# Tuning an antibody against a glutaredoxin, swap by swap

The target is a glutaredoxin, a small redox protein, from the FCB group of bacteria. The site spans several helices and loops, mixing aromatic side chains with charged patches.

Target sequence: MPKLKLYTKSYCPYCDQARMILESAGVSNYEEISIDGNQLTMRKELFKLTGGRWDVPQAFVDDRYIGDDDDLRRLANTGELSQMLD

Starting antibody Fv: VH: QVQLQQSGPRLVRPSQTLSLTCAISGDSSSKGKIYWSWIRQSPSRGLEWLGRTLIFLGQYNYYAVSVKSRITVNPDTSRNQFTLQLNSVTPEDTALYYCARSLDISKTDFIDDYWGQGTLVTVSS VL: QSALTQPASVSGSPGQSITISCTGTSSDVIDDSPVSWYQQHPDKAPKVLLYDHNKRPSGVSSRFSGSKSGNTASLTISGLQAEDQADYHCSSLDVEDLEVFGGGTKLTVL

Predicted starting complex, target first:
């Protein structure tokens, strides 16, 4: 079954928005990976995994990068997000 | 166009609270996230960001480590203004204080695009 | 001491190009963080010149350009003019999204 991973941090407006987008799209079974307490190391890893982004939130489906919260909104609005998770 | 107008006392005694107000006028609409910020400037430390606040799905406050135990930035949307409170001031807090609009155009683009006129605050006995 | 290091002063003659550097420590992560540049004339508030290291707001001359490599960002002013004499500040966000400013650079046009 496809699995969504969401990289986040605490005290993050965009991360809160991403969680709301996923909730509104009916996506409740995802892994949230917090960068709290290890931000420098984990931001460098995100930079590698995304090919250039160090900021959060960032989302992956089965280790394929699918984007940030703006991308999640677009994917949810087009129905592509639910297709990726079927 | 956004205009920021500062007000508040210019002389504060040591150990007291520095309180400044920034009134916002004009069209503040933007595609990005809008923060309301306080920044100060002194000859010894240059520009020093103090803190900012955002109302977005709740209130988010960000404070510089150097002042976070003493600072509060509060929005007052009913009066279209925001305030700085800096407690327990010392002469080291003497500086030119600016309020500013900070804009996050994208998650990695952050600018202070509108600034108040500045208020020179002296902390002295 | 600032987490962003700028030279205290630079100078140039009209028509020349000059470059002002802004170097961060690993804790500031300039390599991956947004960098902005501000111009400040005497007795005036700073004005944004560049954001995201090389983007110009509307109304800023193309004589101002920027670059970033590793932990160093650079502001270049080409075709130097007398009115470019001012203080120049860089800024960035640290990993906790807290803003930091460089110490500032005084540009003198000779």
């Amino acid at each position: 079954m496809p699995k969504l991973k969401l990289y986040t941090k605490s005290y993050c407006p965009y991360c809160d928005q991403a969680r709301m987008i996923l909730e509104s799209a009916g996506v409740s079974n995802y892994e949230e990976i917090s960068i709290d307490g290890n931000q420098l190391t984990m931001r460098k890893e995100l930079f590698k995994l995304t090919g250039g982004r160090w900021d959060v939130p960032q989302a992956f489906v089965d280790d394929r990068y699918i984007g940030d919260d703006d991308d999640l909104r677009r994917l949810a609005n087009t129905g592509e997000l639910s297709q990726m998770l079927d | 166009q956004v205009q920021l107008q500062q007000s508040g006392p210019r002389l504060v005694r040591p150990s007291q609270t520095l309180s400044l107000t920034c009134a916002i006028s004009g069209d503040s609409s933007s595609k990005g996230k809008i923060y309301w910020s306080w920044i100060r400037q002194s000859p010894s430390r240059g520009l020093e960001w103090l803190g900012r606040t955002l109302i977005f799905l709740g209130q988010y406050n960000y404070y510089a480590v150097s002042v976070k135990s003493r600072i509060t930035v509060n929005p007052d949307t009913s009066r279209n203004q925001f305030t700085l409170q800096l407690n327990s001031v010392t002469p080291e807090d003497t500086a030119l204080y600016y309020c500013a609009r900070s804009l996050d155009i994208s998650k990695t683009d952050f600018i202070d695009d509108y600034w108040g006129q500045g208020t020179l605050v002296t902390v002295s006995s | 001491q600032s987490a962003l290091t700028q030279p205290a002063s630079v100078s140039g003659s009209p028509g020349q190009s000059i470059t002002i550097s802004c170097t961060g420590t690993s804790s500031d992560v300039i390599d991956d963080s947004p960098v902005s540049w501000y111009q400040q004339h005497p007795d005036k508030a700073p004005k944004v010149l560049l954001y995201d290291h090389n983007k110009r707001p509307s109304g800023v001359s193309s004589r101002f350009s920027g670059s970033k490599s590793g932990n160093t960002a650079s502001l270049t002013i080409s075709g130097l003019q007398a009115e470019d004499q001012a203080d120049y500040h860089c800024s960035s966000l640290d990993v906790e999204d807290l803003e930091v400013f460089g110490g500032g650079t005084k540009l003198t046009v000779l």

Binder residues are marked VH or VL and numbered sequentially along each chain, rather than by an antibody scheme. Every structure and binding change here is computed, not measured.

## 1. VH F56V, Q59F and K107Y

Problem: Do these swaps make the antibody a weaker binder?

Solution: Yes, it is predicted to be much weaker. Beforehand, VH F56 rests against target P13 and Q17, VH Q59 grazes target Y11, and VH K107 forms salt bridges with target D68, D69 and D70.

The mutant cannot be placed reliably. Removing the positive charge from that acidic cluster is a plausible cause, but the swaps are not tested separately. The starting antibody remains the working design.

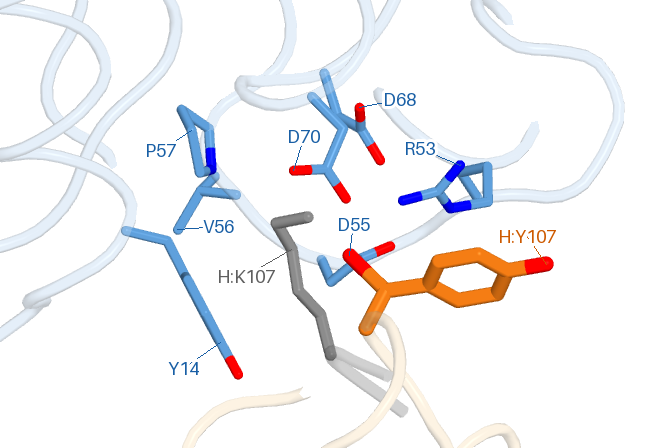
VH K107Y near target Y14, R53, D68 and D70, with the old side chain gray, the new one orange and target residues blue. In every panel, a dashed line is a polar contact in that particular model; the text goes by what most predictions agree on, which may be fewer bonds.

## 2. VL I30L

Problem: Would VL I30L make the binder better?

Solution: Probably not; predicted binding looks unchanged. The isoleucine in CDR-L1 has no consistent partner, while leucine reaches target L40, R43 and W54. The added contact brings no clear benefit, so isoleucine stays.

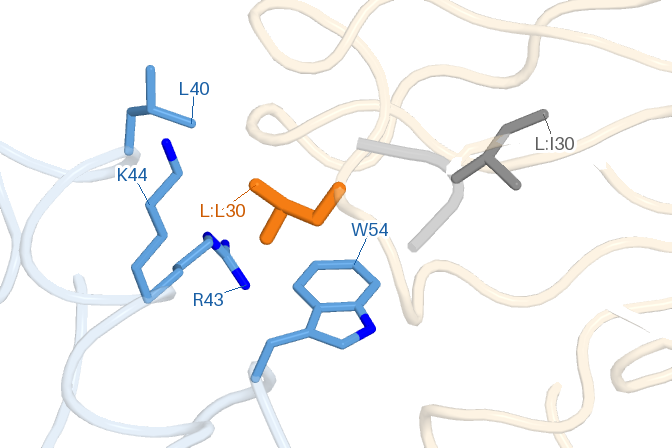
VL I30L beside target L40, R43, K44 and W54, with the old binder overlaid on the new pose.

## 3. VH Y60I

Problem: Does VH Y60I strengthen the hold on the target?

Solution: No, modelled binding gets far weaker. This CDR-H2 tyrosine lies against target Y11 and P13 and hydrogen-bonds to target D16. Isoleucine has neither the ring nor the hydroxyl, which may be why no dependable bound arrangement emerges.

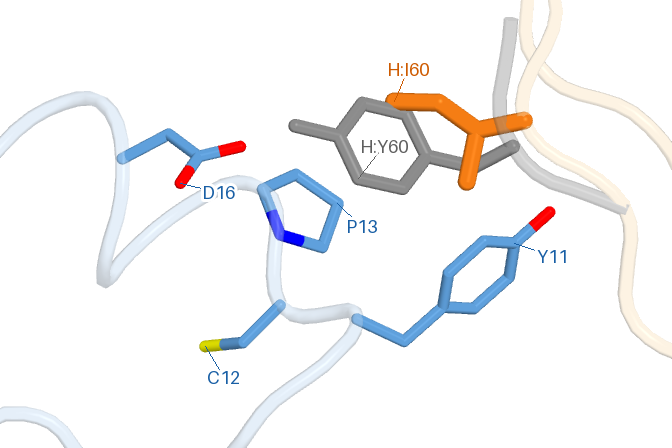
VH Y60I overlaid on the earlier design's pose, with target Y11, C12, P13 and D16.

## 4. VH D104W

Problem: How does VH D104W affect affinity?

Solution: Predicted affinity decreases. The CDR-H3 aspartate hydrogen-bonds to target Y14, which tryptophan only brushes. VH F56 also loses target P13, and VH N61 loses its backbone hydrogen bond to target Y11. A small polar partner seems to suit this spot better than bulk.

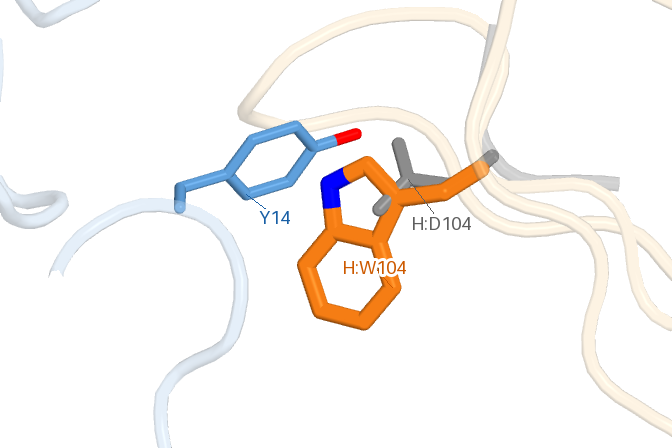
VH D104W next to target Y14.

## 5. VH Y35W

Problem: Quick question: does VH Y35W improve binding?

Solution: Yes, predicted binding goes up. The CDR-H1 tyrosine hardly reaches target P13. Tryptophan settles against it and hydrogen-bonds to target Y14, suggesting that the larger ring closes a gap.

Elsewhere, VH Y62 gains a hydrogen bond to the target's Y11 backbone, and VL I30 meets target R43 and W54. This mutant becomes the working design.

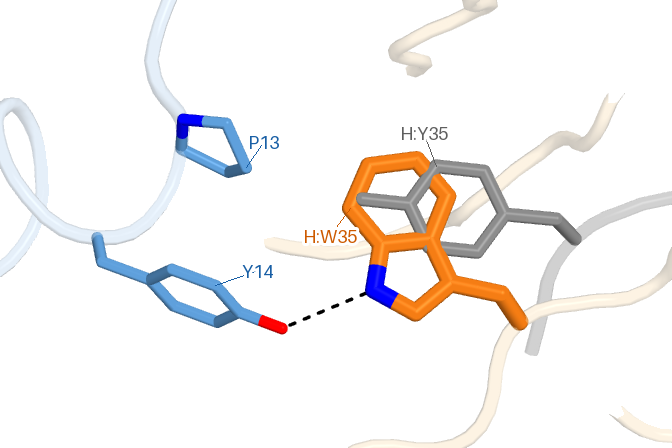
VH Y35W with target P13 and Y14.

## 6. VL E96Y

Problem: Does VL E96Y weaken the binder?

Solution: No, computed binding is essentially unchanged. In CDR-L3, a hydrogen bond to target Q39 gives way to packing against the same residue, while VL P34 loses touch with target W54. The trade looks even, and the swap is set aside.

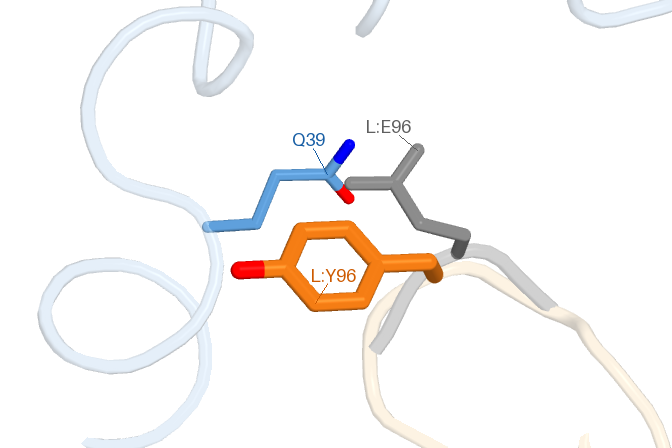
VL E96Y beside target Q39.

## 7. VL I30D

Problem: Would VL I30D make a better binder?

Solution: Probably not; the prediction is worse. In the working design, VL I30 now nestles against target L40, R43 and W54. Aspartate gives these up and merely skims target K44. A short, charged side chain probably suits this largely greasy surface poorly.

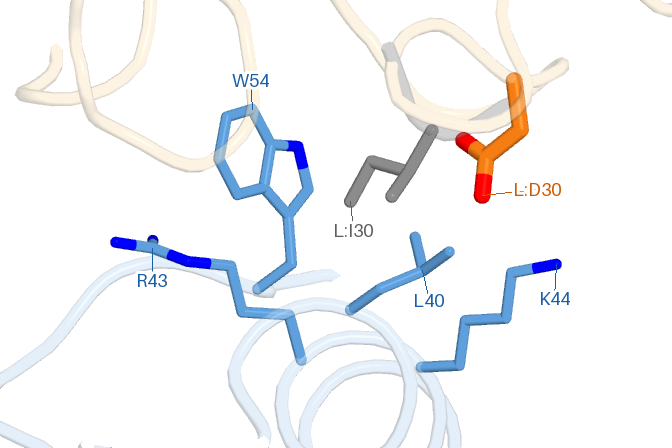
VL I30D among target L40, R43, K44 and W54.

## 8. VH Y60N with VL S27I and D97W

Problem: Do these swaps tighten the antibody's grip?

Solution: No, predicted binding weakens sharply, and the mutant has no trustworthy placement. The swaps remove the VH Y60 ring that covers target Y11, C12 and P13, along with the VL D97 charge that pairs with target K9 and R43. VL S27 only grazes target L40 to begin with. Mutant 3 makes the missing tyrosine a suspect, though the others may contribute.

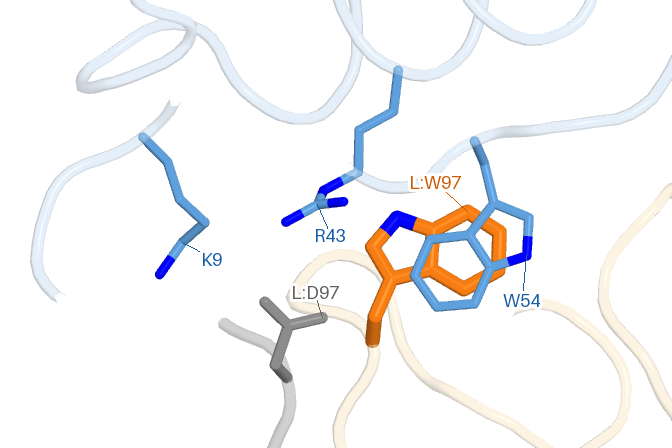
VL D97W with target K9, R43 and W54.

## 9. VL I30Q, S33G and L93Y

Problem: What do these swaps do to affinity?

Solution: Modelled affinity falls. All three positions loosen their contact with target W54. Glutamine at VL 30 also gives up target L40 and R43, glycine at VL 33 keeps only a faint touch, and tyrosine at VL 93 loses an already marginal one. Uncovering the target's tryptophan may be the shared cost.

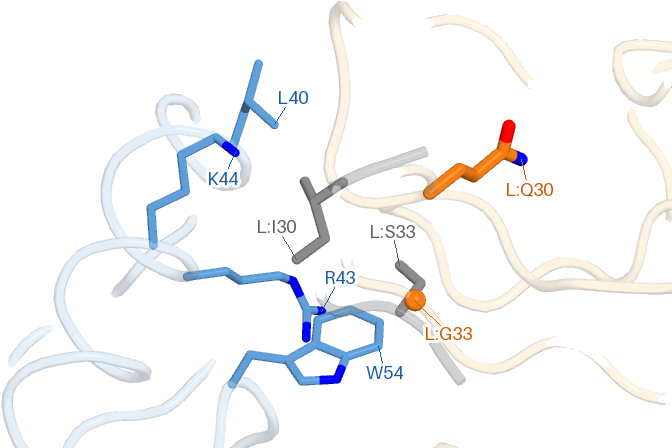
VL I30Q and S33G near target L40, R43, K44 and W54.

## 10. VH L57Y and G58K with VL E96Y

Problem: Does this combination bind the target better?

Solution: Yes, computed binding improves. In CDR-H2, VH Y57 keeps leucine's contacts with target D16, Q17 and M20 and adds a hydrogen bond to that glutamine. VH K58 brings a positive charge just within reach of target D16, where glycine had no stable contact. VL Y96 leans on target Q39.

The gain comes despite lost hydrogen bonds from VH W35 to target Y14 and from VH N61 to target Y11. Since VL E96Y alone is neutral, the VH pair probably drives it. All three swaps enter the working design.

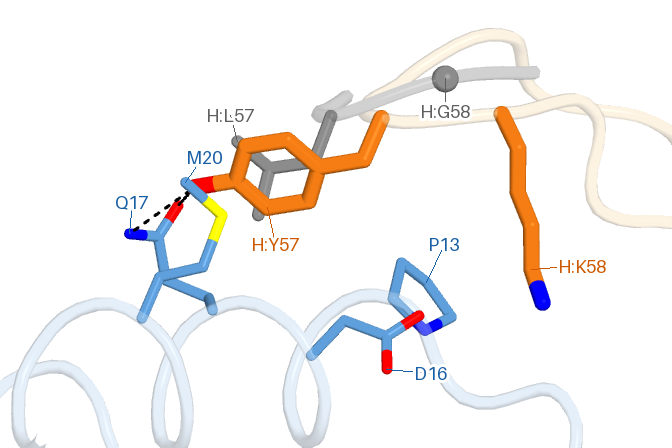
VH L57Y and G58K with target P13, D16, Q17 and M20.

## 11. VH T108S

Problem: Does VH T108S make this a weaker binder?

Solution: Yes, it is predicted to be weaker. The CDR-H3 threonine sits against target W54 and D55, whereas serine barely reaches the aspartate. Threonine's extra methyl group likely supplies useful packing. VH Y57 also moves its hydrogen bond from target Q17 to D16.

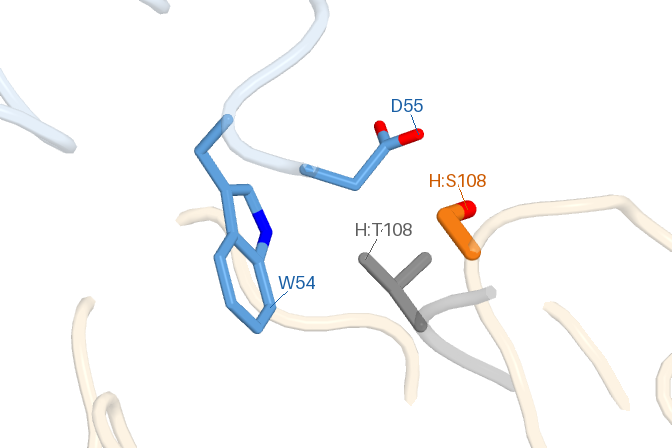
VH T108S beside target W54 and D55.

## 12. VH W35Y and T108V with VL Y96D

Problem: Would these swaps improve the binder?

Solution: Probably not; it looks far worse in the model. Restoring tyrosine at VH 35 surrenders most of the contact with target P13. Valine at VH 108 keeps target W54 but loses D55, perhaps for want of a hydroxyl. Aspartate at VL 96 scarcely meets target Q39. With several contacts eroding together, no single swap takes the blame.

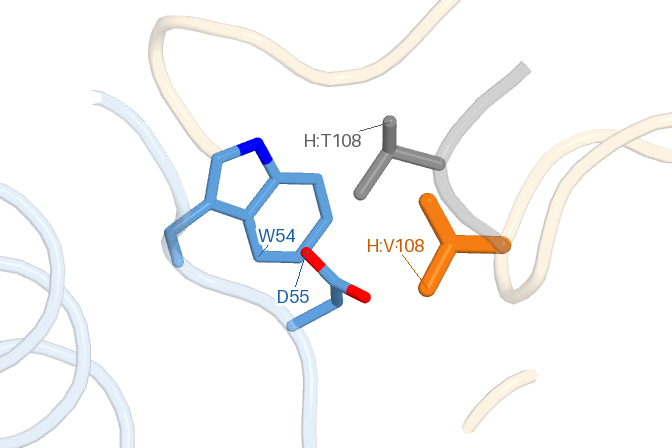
VH T108V beside target W54 and D55.

## 13. VL V95D

Problem: Does VL V95D strengthen the hold on the target?

Solution: No, binding is expected to get much weaker. The CDR-L3 valine presses against target L40 and R43. Aspartate keeps the leucine contact and a backbone hydrogen bond to the arginine, but loses the packing there and forms no salt bridge.

VL I30 also loses target W54, and VH Y57 its hydrogen bond to target Q17. Partly burying an unpaired charge could explain the large penalty.

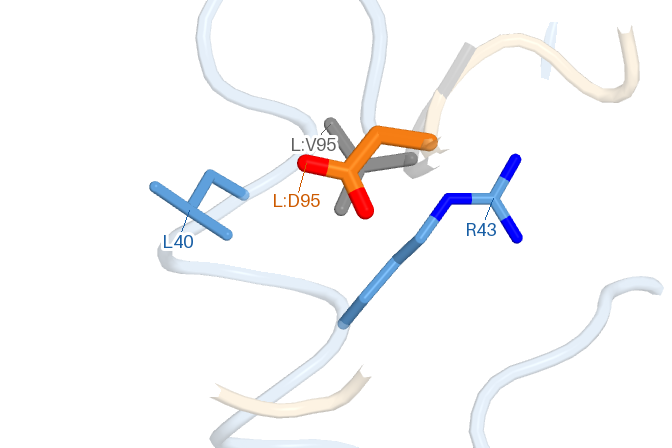
VL V95D with target L40 and R43.

## 14. VH F56W and Y60T with VL D97Y

Problem: How does affinity respond to these swaps?

Solution: Predicted affinity drops steeply. VH W56 spreads from target P13 onto Y14 and Q17. VL Y97 contacts target W54 and hydrogen-bonds to target R43 and the V56 backbone, but the salt bridges to target K9 and R43 vanish. VH T60 retains only target P13, losing Y11, C12 and D16. The new contacts apparently cannot repay those losses.

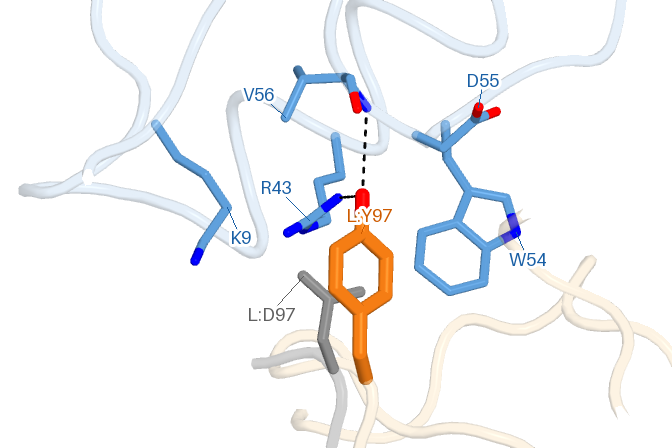
VL D97Y among target K9, R43, W54, D55 and V56.

## 15. VH K58S

Problem: Quick question: does VH K58S help binding?

Solution: No, the mutant is predicted to bind worse. Lysine only brushes target D16, and serine has no lasting contact, so direct packing explains little. Lost charge attraction may matter, as may the disappearance of the hydrogen bond from VH Y57 to target Q17. Lysine stays.

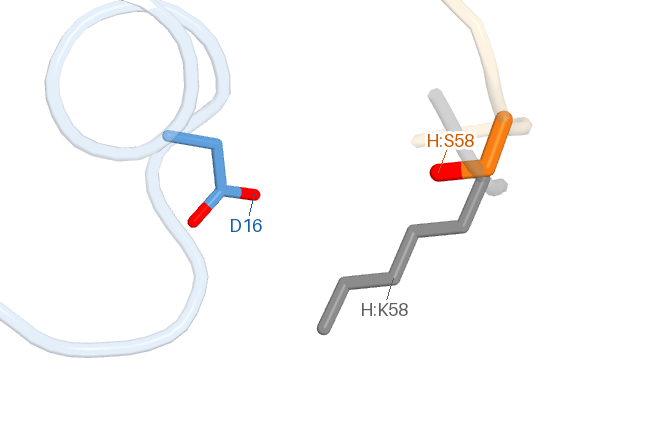
VH K58S near target D16.

## The resulting design

The best design is mutant 10, carrying VH Y35W, L57Y and G58K plus VL E96Y. It is predicted to bind far better than the starting antibody, with moderate confidence in the modelled interface.

Final sequence: VH: QVQLQQSGPRLVRPSQTLSLTCAISGDSSSKGKIWWSWIRQSPSRGLEWLGRTLIFYKQYNYYAVSVKSRITVNPDTSRNQFTLQLNSVTPEDTALYYCARSLDISKTDFIDDYWGQGTLVTVSS VL: QSALTQPASVSGSPGQSITISCTGTSSDVIDDSPVSWYQQHPDKAPKVLLYDHNKRPSGVSSRFSGSKSGNTASLTISGLQAEDQADYHCSSLDVYDLEVFGGGTKLTVL

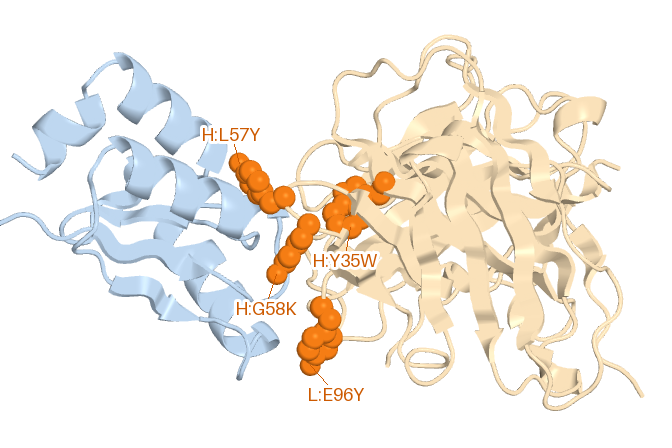
The final complex, with the target pale blue, the binder pale orange and side chains that differ from the start as orange spheres.

## What this target wants

The predictions favor aromatic side chains around the target's Y11 to M20 stretch: tryptophan at VH 35 against target P13, and tyrosines at VH 57 and 60 that both pack and hydrogen-bond. Target Y14 does better with aspartate than tryptophan at VH 104.

They also favor matched charges, with VH K107 at target D68 to D70, VL D97 at target K9 and R43, and VH K58 near target D16. The first two are only changed alongside other residues, so their importance is inferred.

Around target L40, R43 and W54, the modelled preference is for nonpolar packing: isoleucine or leucine at VL 30, valine at VL 95 and the methyl-bearing threonine at VH 108. VL 96 accepts glutamate or tyrosine.

The swaps to avoid are those that put aspartate at VL 30 or 95, trim VH T108, or take the ring from VH Y60.